Designing a Minibinder for an MPN Domain-Containing Protein

The target is an MPN domain-containing protein from Rhabditida, and the sequence shown may be one domain of it.

Target sequence: MASNLTVKVHPVVYMTIVDSYLRRQRPTKAGQPANDKALGTLMGFYEKDAVQVTNCFAIPFSELRDDLELDDSFNQQMIQMLKRAAPTEQPVGWFYTSSDLSSNCLIYHDYYNRVINEVYLLSIFL

The binder is a minibinder of 66 residues, and its starting sequence is the first parent sequence.

Starting binder sequence: SRLERVAEEVKPEVAEGFRMIYGPDPDLELVPSSRTTPEGNNIIDVPIIVNGRPALVRITRFKPKN

Predicted starting complex, target first:
């Protein structure tokens, strides 16, 4: 049976995700390994029969073989800054630009699920 | 603010994808789909066109923990 849930994604969100992905795919000039993916937080608010995803931001993270880390301090600072600008907004989920939704996604989901009850993930497979 | 300008709406039963206008192609059907996983998560797949190439937006609503 079909769900009654509507997801309203503001254009700035997917533009930001696509832009983050395109920038992350390019190697840096310093010869440093570039992330080949983008990870970030979705901001918005819940309605009775919908969720509005109104903004998002990328966060610094590392995916070395056995070491998955994200910058929680940056994430919390950005959340607080954005809530100051738009008090009705709160974290509603995350985005990840990967065709591989394996064990890494479980770790990121666990991170966001600690503070978000109804978590949304936007994945863009380019 | 530009954040208030436009929202793209995606419904599970009648999901509409974000679409960059590439041009009409009556033989190409970009049809959203939805499903529920055994874990109770809802997945909405929305095919789109980015710079003339097909892409997929996947929206996953994870089952609330309570």
């Amino acid at each position: 049976m079909a769900s009654n849930l509507t997801v309203k994604v503001h254009p700035v969100v997917y533009m930001t995700i696509v832009d983050s992905y395109l920038r992350r795919q390019r190697p840096t000039k310093a010869g440093q390994p570039a992330n080949d993916k983008a990870l970030g937080t979705l901001m918005g608010f819940y309605e009775k029969d919908a969720v509005q995803v109104t903004n998002c931001f990328a966060i610094p993270f590392s995916e070395l073989r056995d070491d998955l880390e994200l910058d929680d301090s940056f994430n919390q600072q950005m959340i607080q800054m954005l809530k100051r600008a738009a008090p009705t907004e709160q974290p509603v989920g995350w985005f990840y630009t990967s065709s591989d939704l394996s064990s890494n996604c479980l770790i990121y989901h666990d991170y966001y699920n600690r503070v978000i009850n109804e978590v949304y993930l936007l994945s863009i497979f380019l | 603010s530009r954040l208030e300008r436009v929202a793209e709406e995606v419904k599970p039963e009648v999901a509409e994808g974000f679409r960059m206008i590439y041009g009409p192609d009556p033989d190409l059907e970009l049809v959203p789909s939805s499903r529920t996983t055994p874990e109770g998560n809802n997945i909405i797949d929305v095919p789109i066109i980015v710079n003339g190439r097909p892409a997929l937006v996947r929206i996953t609503r994870f089952k609330p923990k309570n």

Every structure and binding effect described here is a computed prediction, and none has been measured.

The first mutant is P12E, in helix 1 of the binder. It scores far above the parent sequence, a large predicted improvement. In the parent, P12 packs against S3 and L5 of the target; E12 has no steady target contact, and the whole pose shifts. Elsewhere, binder V6 now packs on target T6, while binder E13 packs on target K8 and its side chain hydrogen-bonds to the backbone of V9. Binder R58 loses its packing on F125, and P64 loses N117. The gain probably comes through the new pose rather than from E12 itself, since that residue touches nothing steadily. P12E is carried forward as the parent sequence.

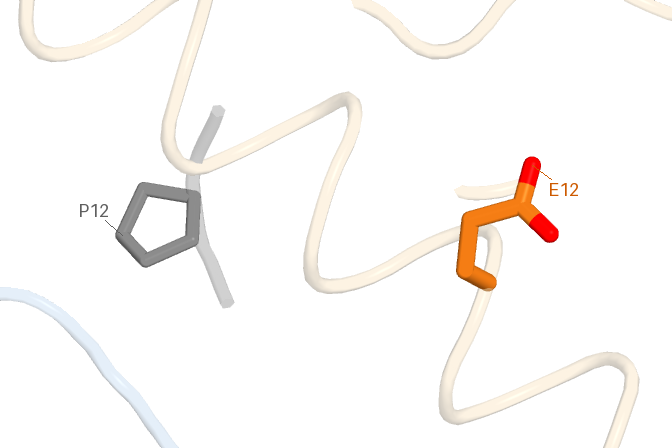
Close-up of P12E, with the old side chain in gray and the new one in orange; target residues are colored blue in these close-ups, but none is close enough to be drawn here. The close-ups each come from a single predicted structure, whose polar contacts are dashed; the text counts only contacts that most of the models share.

Next comes L56F, in strand 3 of the binder. Predicted binding is greatly reduced. In the parent sequence, L56 pairs backbone to backbone with F125 of the target and also packs against it. For the mutant, the model finds no placement it can trust, so the fate of those contacts cannot be read. A likely reason is size: phenylalanine is bulkier than leucine and may not fit where L56 sits. The parent sequence stays as it was.

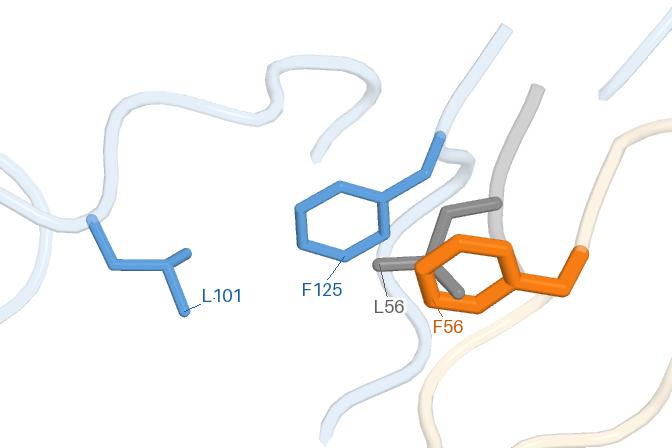
Close-up of L56F with target residues L101 and F125.

The F62E mutant changes a loop residue that follows strand 3. It scores far below the parent sequence. F62 packs on H109, V119 and L121 of the target and shares a backbone-backbone hydrogen bond with V119. E62 keeps only a hydrogen bond to H109. Binder K65 also loses its backbone hydrogen bonds with N117, and R61 no longer packs on E118, although R58 gains packing on F125. The charged replacement probably cannot make up for the lost aromatic packing. The parent sequence is kept.

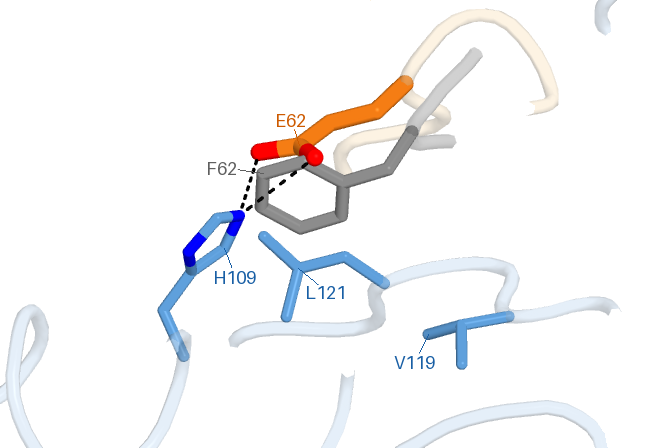
Close-up of F62E with target residues H109, V119 and L121.

F18Y alters helix 1, where F18 of the parent sequence packs on Y14, V18 and I124 of the target. Predicted binding is much reduced. The replacement keeps the aromatic ring and adds a hydroxyl group, yet the mutant has no reliable predicted pose, so its contacts cannot be compared. The added polar group may be unwelcome among these largely hydrophobic neighbors. The parent sequence remains in place.

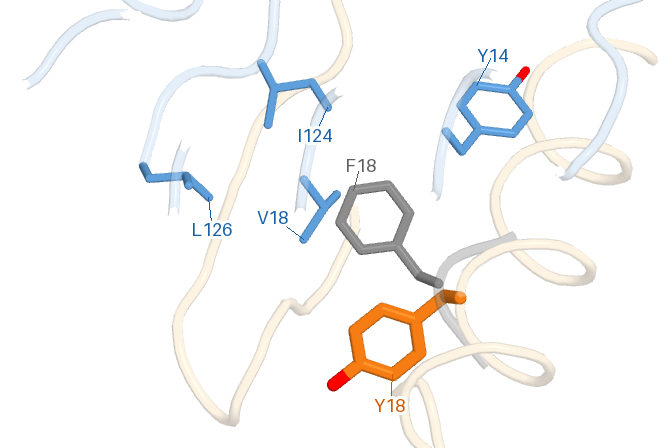
Close-up of F18Y with target residues Y14, V18, I124 and L126.

L56Q returns to strand 3 with a polar replacement. Predicted binding is essentially unchanged. Q56 keeps the backbone-backbone hydrogen bond with target F125 but loses the packing that L56 had on that residue. Elsewhere, binder R2 gains packing on L5. Side-chain packing at position 56 therefore seems dispensable in the model, which fits the idea that L56F suffers from bulk rather than from losing leucine. With no clear gain, the parent sequence does not change.

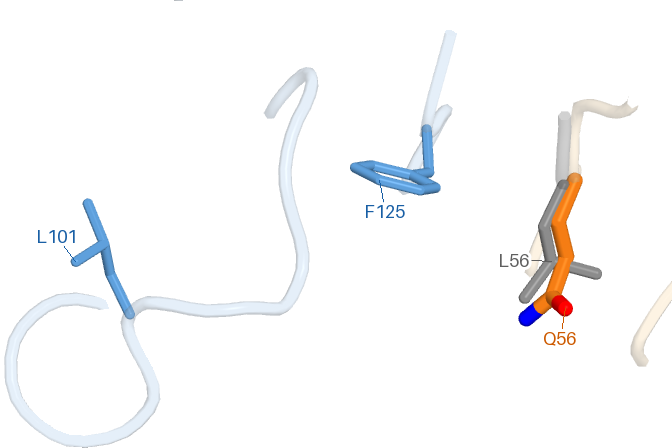
Close-up of L56Q with target residues L101 and F125.

In R61W, a charged residue of strand 3 gives way to a large aromatic one. The mutant scores far below the parent sequence. R61 packs on L5, E118 and Y120 of the target and forms a salt bridge with E118. W61 packs on L5, V7 and Y120, so it still has neighbors but no longer engages E118. Nearby, binder I59 loses V7, while F62 loses both its packing on L121 and its backbone bond with V119. Loss of the charge pair probably contributes, along with this wider disturbance. The parent sequence is retained.

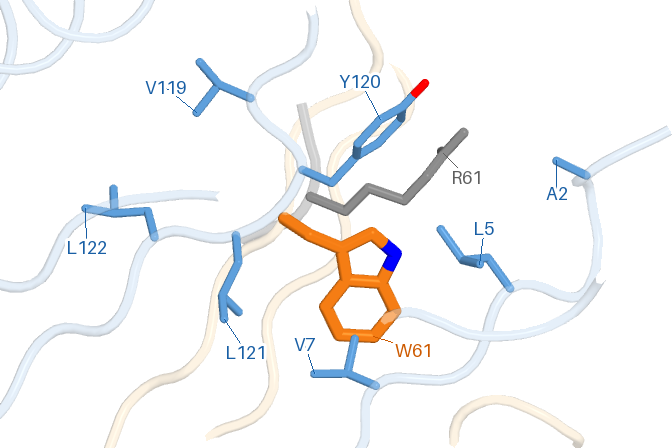
Close-up of R61W with target residues A2, L5, V7, V119, Y120, L121 and L122.

P26S swaps proline for serine in a binder loop. Predicted binding is unchanged, to within what the model can tell. Neither P26 nor S26 has a steady contact with the target. That absence is the likely reason the replacement matters so little, and the parent sequence goes on unaltered.

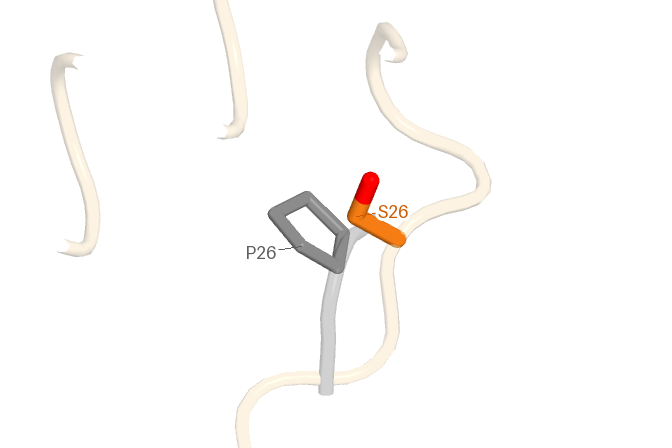
Close-up of P26S, with no target residue close enough to be drawn.

R2K sits near the start of helix 1 and exchanges one positively charged side chain for another. The mutant scores about level with the parent sequence. R2 packs on N4 of the target, whereas K2 makes only light contact with A2 and N4. Since the charge is preserved and the original contact is small, a modest effect is unsurprising. The parent sequence is not replaced.

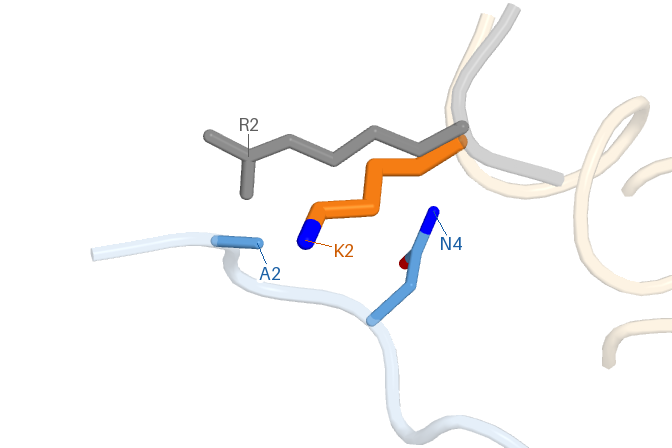
Close-up of R2K with target residues A2 and N4.

V31T introduces a hydroxyl group in a loop. Predicted binding shows no real change. Position 31 has no steady target contact before or after. Farther away, binder R2 gains a hydrogen bond to target T6 and binder E13 gains a salt bridge with target K8, while R61 loses its packing on L5. These distant shifts bring no net predicted benefit, and the contacts do not show why they arise. The parent sequence carries on.

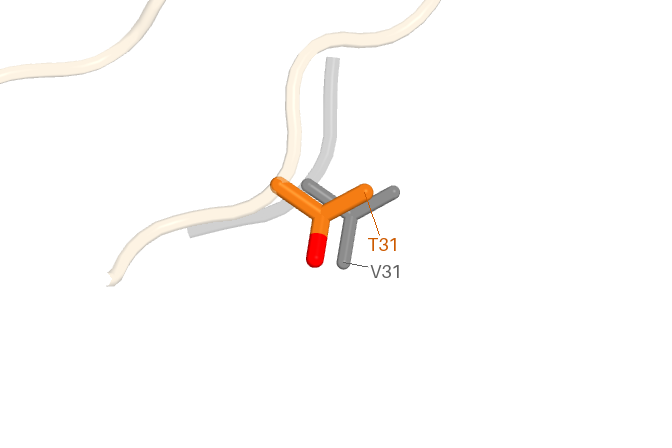
Close-up of V31T, with no target residue close enough to be drawn.

R61M tests a flexible, uncharged side chain in place of the strand 3 arginine. The mutant scores below the parent sequence, a plain loss though not among the most severe. M61 packs on V7 and Y120 of the target, but the packing on L5 and E118 disappears, and so does the salt bridge with E118. Binder M20 gains packing on V12 and V57 gains Y14, while N66 loses a backbone hydrogen bond to N117. As with R61W, removing the positive charge opposite E118 is a likely part of the cost. The parent sequence stands.

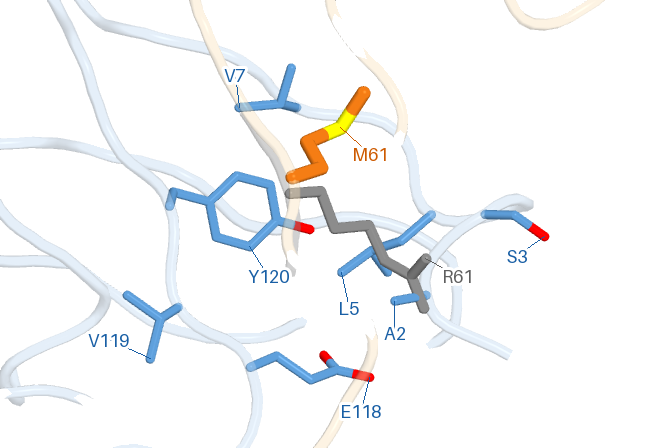
Close-up of R61M with target residues A2, S3, L5, V7, E118, V119 and Y120.

F18W puts a larger aromatic side chain at the helix 1 position that packs on Y14, V18 and I124 of the target. Predicted binding is much reduced. The model again gives no dependable pose, so no new contacts can be described. Tryptophan's extra bulk may be hard to accommodate. Together with F18Y, this suggests that being aromatic is not enough at position 18. The parent sequence is unchanged.

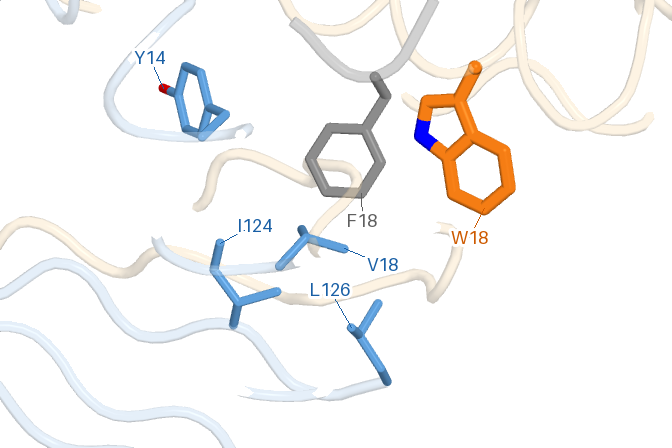
Close-up of F18W, laid onto the earlier design's pose, with target residues Y14, V18, I124 and L126.

F62H offers the loop position a smaller, more polar aromatic ring. The mutant scores about the same as the parent sequence. H62 still packs on H109 and V119 of the target and keeps the backbone-backbone hydrogen bond with V119. It loses L121 but gains a side-chain hydrogen bond to the backbone of V119. That new bond may offset the lost packing, an exchange that F62E does not achieve. The parent sequence keeps its phenylalanine.

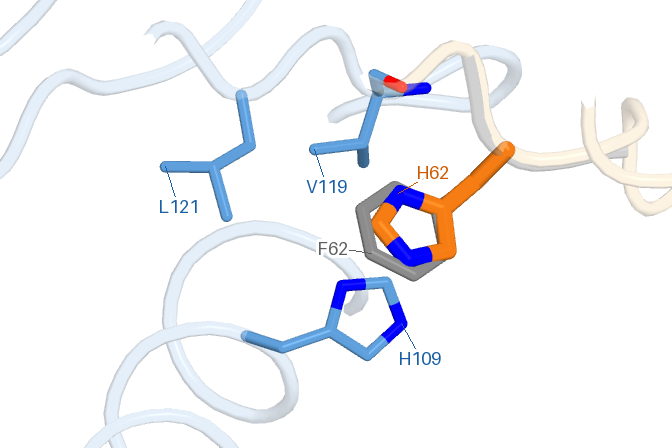
Close-up of F62H with target residues H109, V119 and L121.

G17A adds a single methyl group to helix 1. The mutant scores above the parent sequence, a clear predicted improvement. G17 only grazes P11, Y14 and M15 of the target, while A17 packs properly on Y14. Binder E16 loses its packing on P11. The small hydrophobic addition probably helps by giving Y14 something to pack against without demanding much room. G17A joins P12E in the parent sequence.

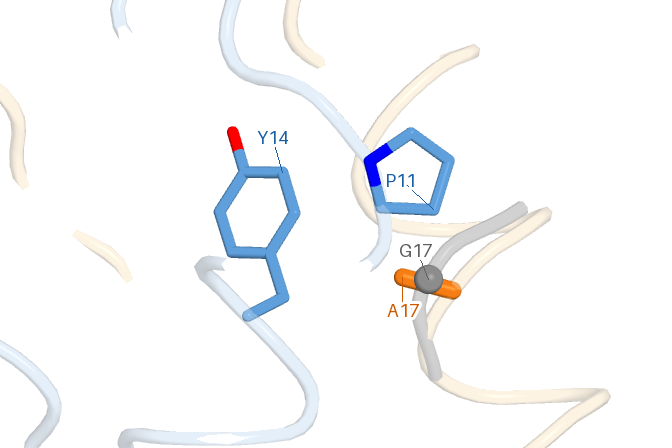
Close-up of G17A with target residues P11 and Y14.

A55D places a negative charge in strand 3. Predicted binding is reduced, a plain loss. A55 packs on L126 of the target; D55 packs on both F125 and L126. The mutant thus touches more of the target yet scores lower, which shows that contact alone is no guarantee. A charged group beside two hydrophobic residues is a probable reason. The parent sequence keeps A55.

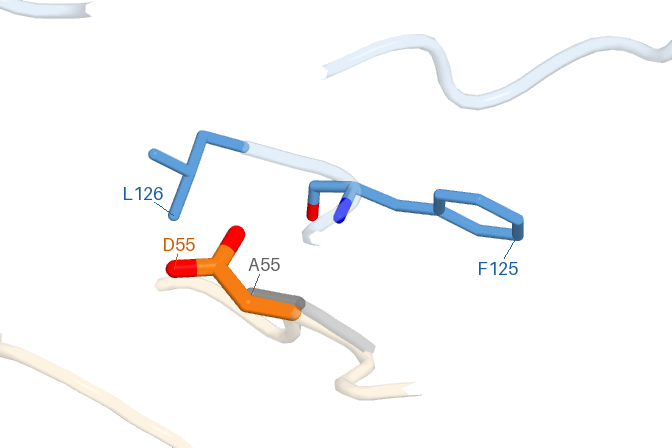
Close-up of A55D with target residues F125 and L126.

P47D changes strand 2, at a position with no steady target contact in the parent sequence. The mutant scores far below that parent. The model offers no pose worth interpreting, and the contacts do not explain the loss. An effect on the binder's own fold is possible, but nothing here establishes it. The parent sequence remains.

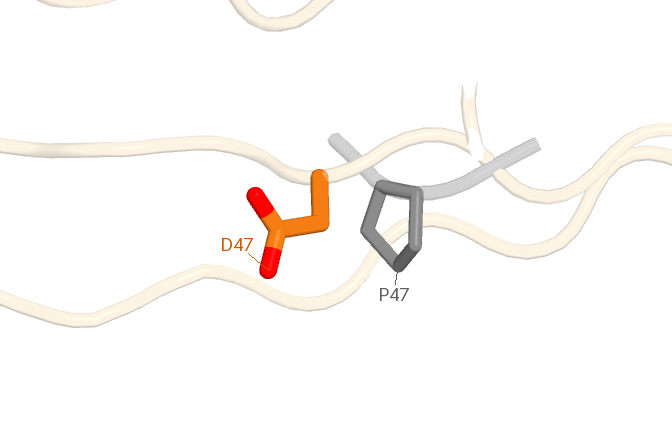
Close-up of P47D, laid onto the earlier design's pose, with no target residue close enough to be drawn.

Y22F removes a hydroxyl group from helix 1. Predicted binding is unchanged overall. Both Y22 and F22 pack on V18 of the target. The aromatic ring appears sufficient for this contact, with no visible need for the hydroxyl. The parent sequence continues with tyrosine.

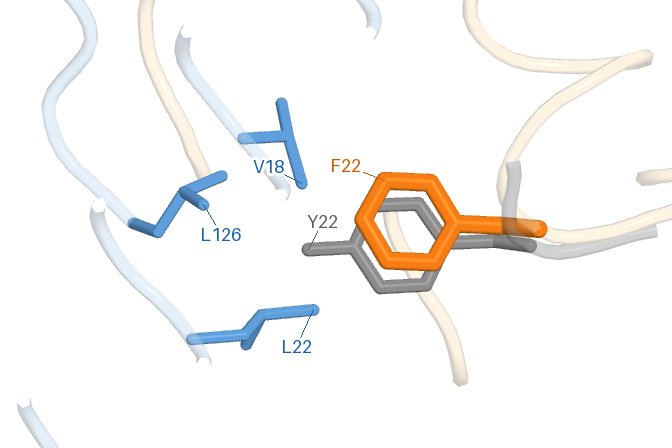
Close-up of Y22F with target residues V18, L22 and L126.

K63R replaces one positively charged loop residue with another. The mutant scores level with the parent sequence. K63 and R63 each make only a marginal contact with N117 of the target. Similar charge and similarly slight contact plausibly account for the lack of effect. The parent sequence is left alone.

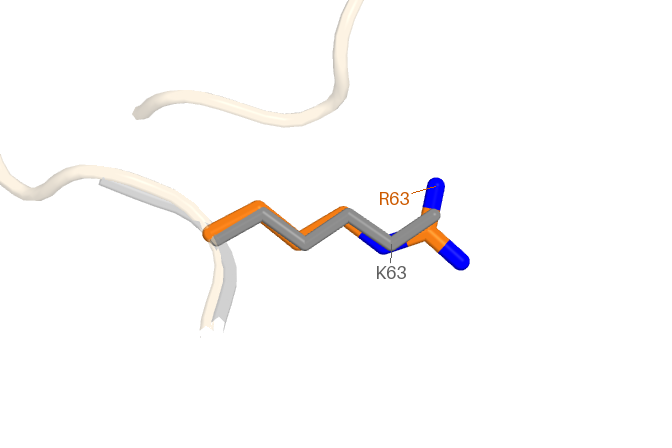
Close-up of K63R, with no target residue close enough to be drawn.

R58F substitutes a bulky aromatic side chain for a charged one in strand 3. Predicted binding is greatly reduced. R58 of the parent sequence forms a backbone-backbone hydrogen bond with S123 of the target. The mutant has no pose firm enough to show whether that bond survives. The change in both charge and shape may be poorly tolerated, but this replacement cannot separate the two. The parent sequence holds.

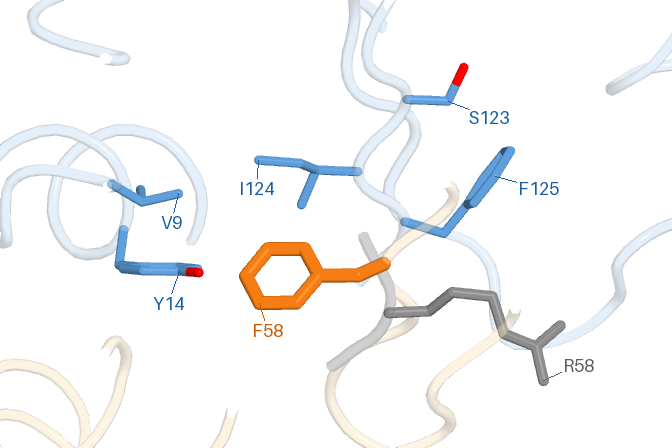
Close-up of R58F with target residues V9, Y14, S123, I124 and F125.

F18Y is tried again, now alongside A17. The mutant scores far below the parent sequence, as it does when residue 17 is glycine. In this parent, F18 packs on V18 of the target; with Y18, no trustworthy pose emerges. The added hydroxyl remains a plausible problem, and the methyl group at position 17 does not rescue it. The parent sequence is kept.

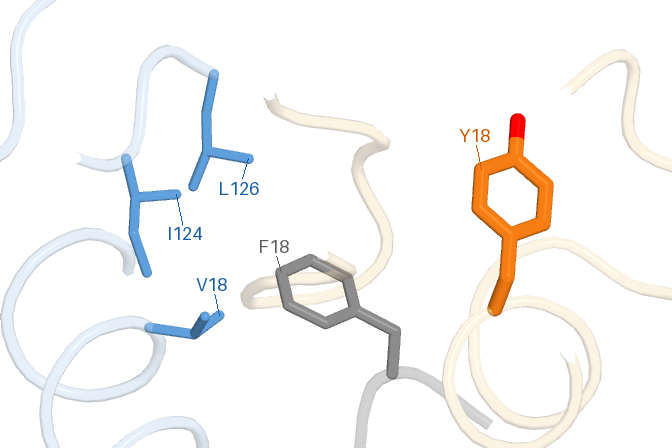
Close-up of F18Y, laid onto the earlier design's pose, with target residues V18, I124 and L126.

The best design overall is the P12E/G17A double mutant, which scores far above the starting sequence.

Final binder sequence: SRLERVAEEVKEEVAEAFRMIYGPDPDLELVPSSRTTPEGNNIIDVPIIVNGRPALVRITRFKPKN

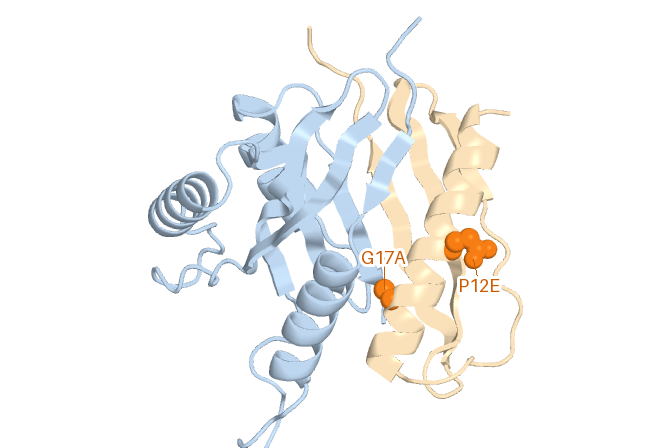
The whole final complex, with the target in pale blue, the binder in pale orange, and the side chains that differ from the start shown as orange spheres.

Taken together, the predictions favor a binder that lines strand 3 up against the target's 121–125 stretch and lays helix 1 over Y14, M15 and V18. In the strand, L56, R58 and T60 make backbone hydrogen bonds with F125, S123 and L121. Position 56 accepts leucine or glutamine but not phenylalanine, so bulk is best avoided there. Position 55 favors small, uncharged alanine over aspartate, and position 58 favors arginine over phenylalanine.

Position 61 wants a positive charge to meet E118; neither tryptophan nor methionine replaces arginine well. Position 62 wants an aromatic ring that packs on H109 and V119 while keeping the backbone bond with V119. Phenylalanine and histidine both serve, but glutamate does not.

On the helix, position 18 favors phenylalanine specifically, since tyrosine and tungsten-sized bulk alike cost the model its confident pose, while position 22 accepts either tyrosine or phenylalanine. Alanine is favored over glycine at 17, where it packs on Y14, and glutamate over proline at 12, though that benefit seems to come through a shifted pose. Lightly touching positions such as 2 and 63 tolerate a swap between lysine and arginine. Distance from the target does not make a position safe, however: P26S and V31T change little, but P47D is predicted to be very costly.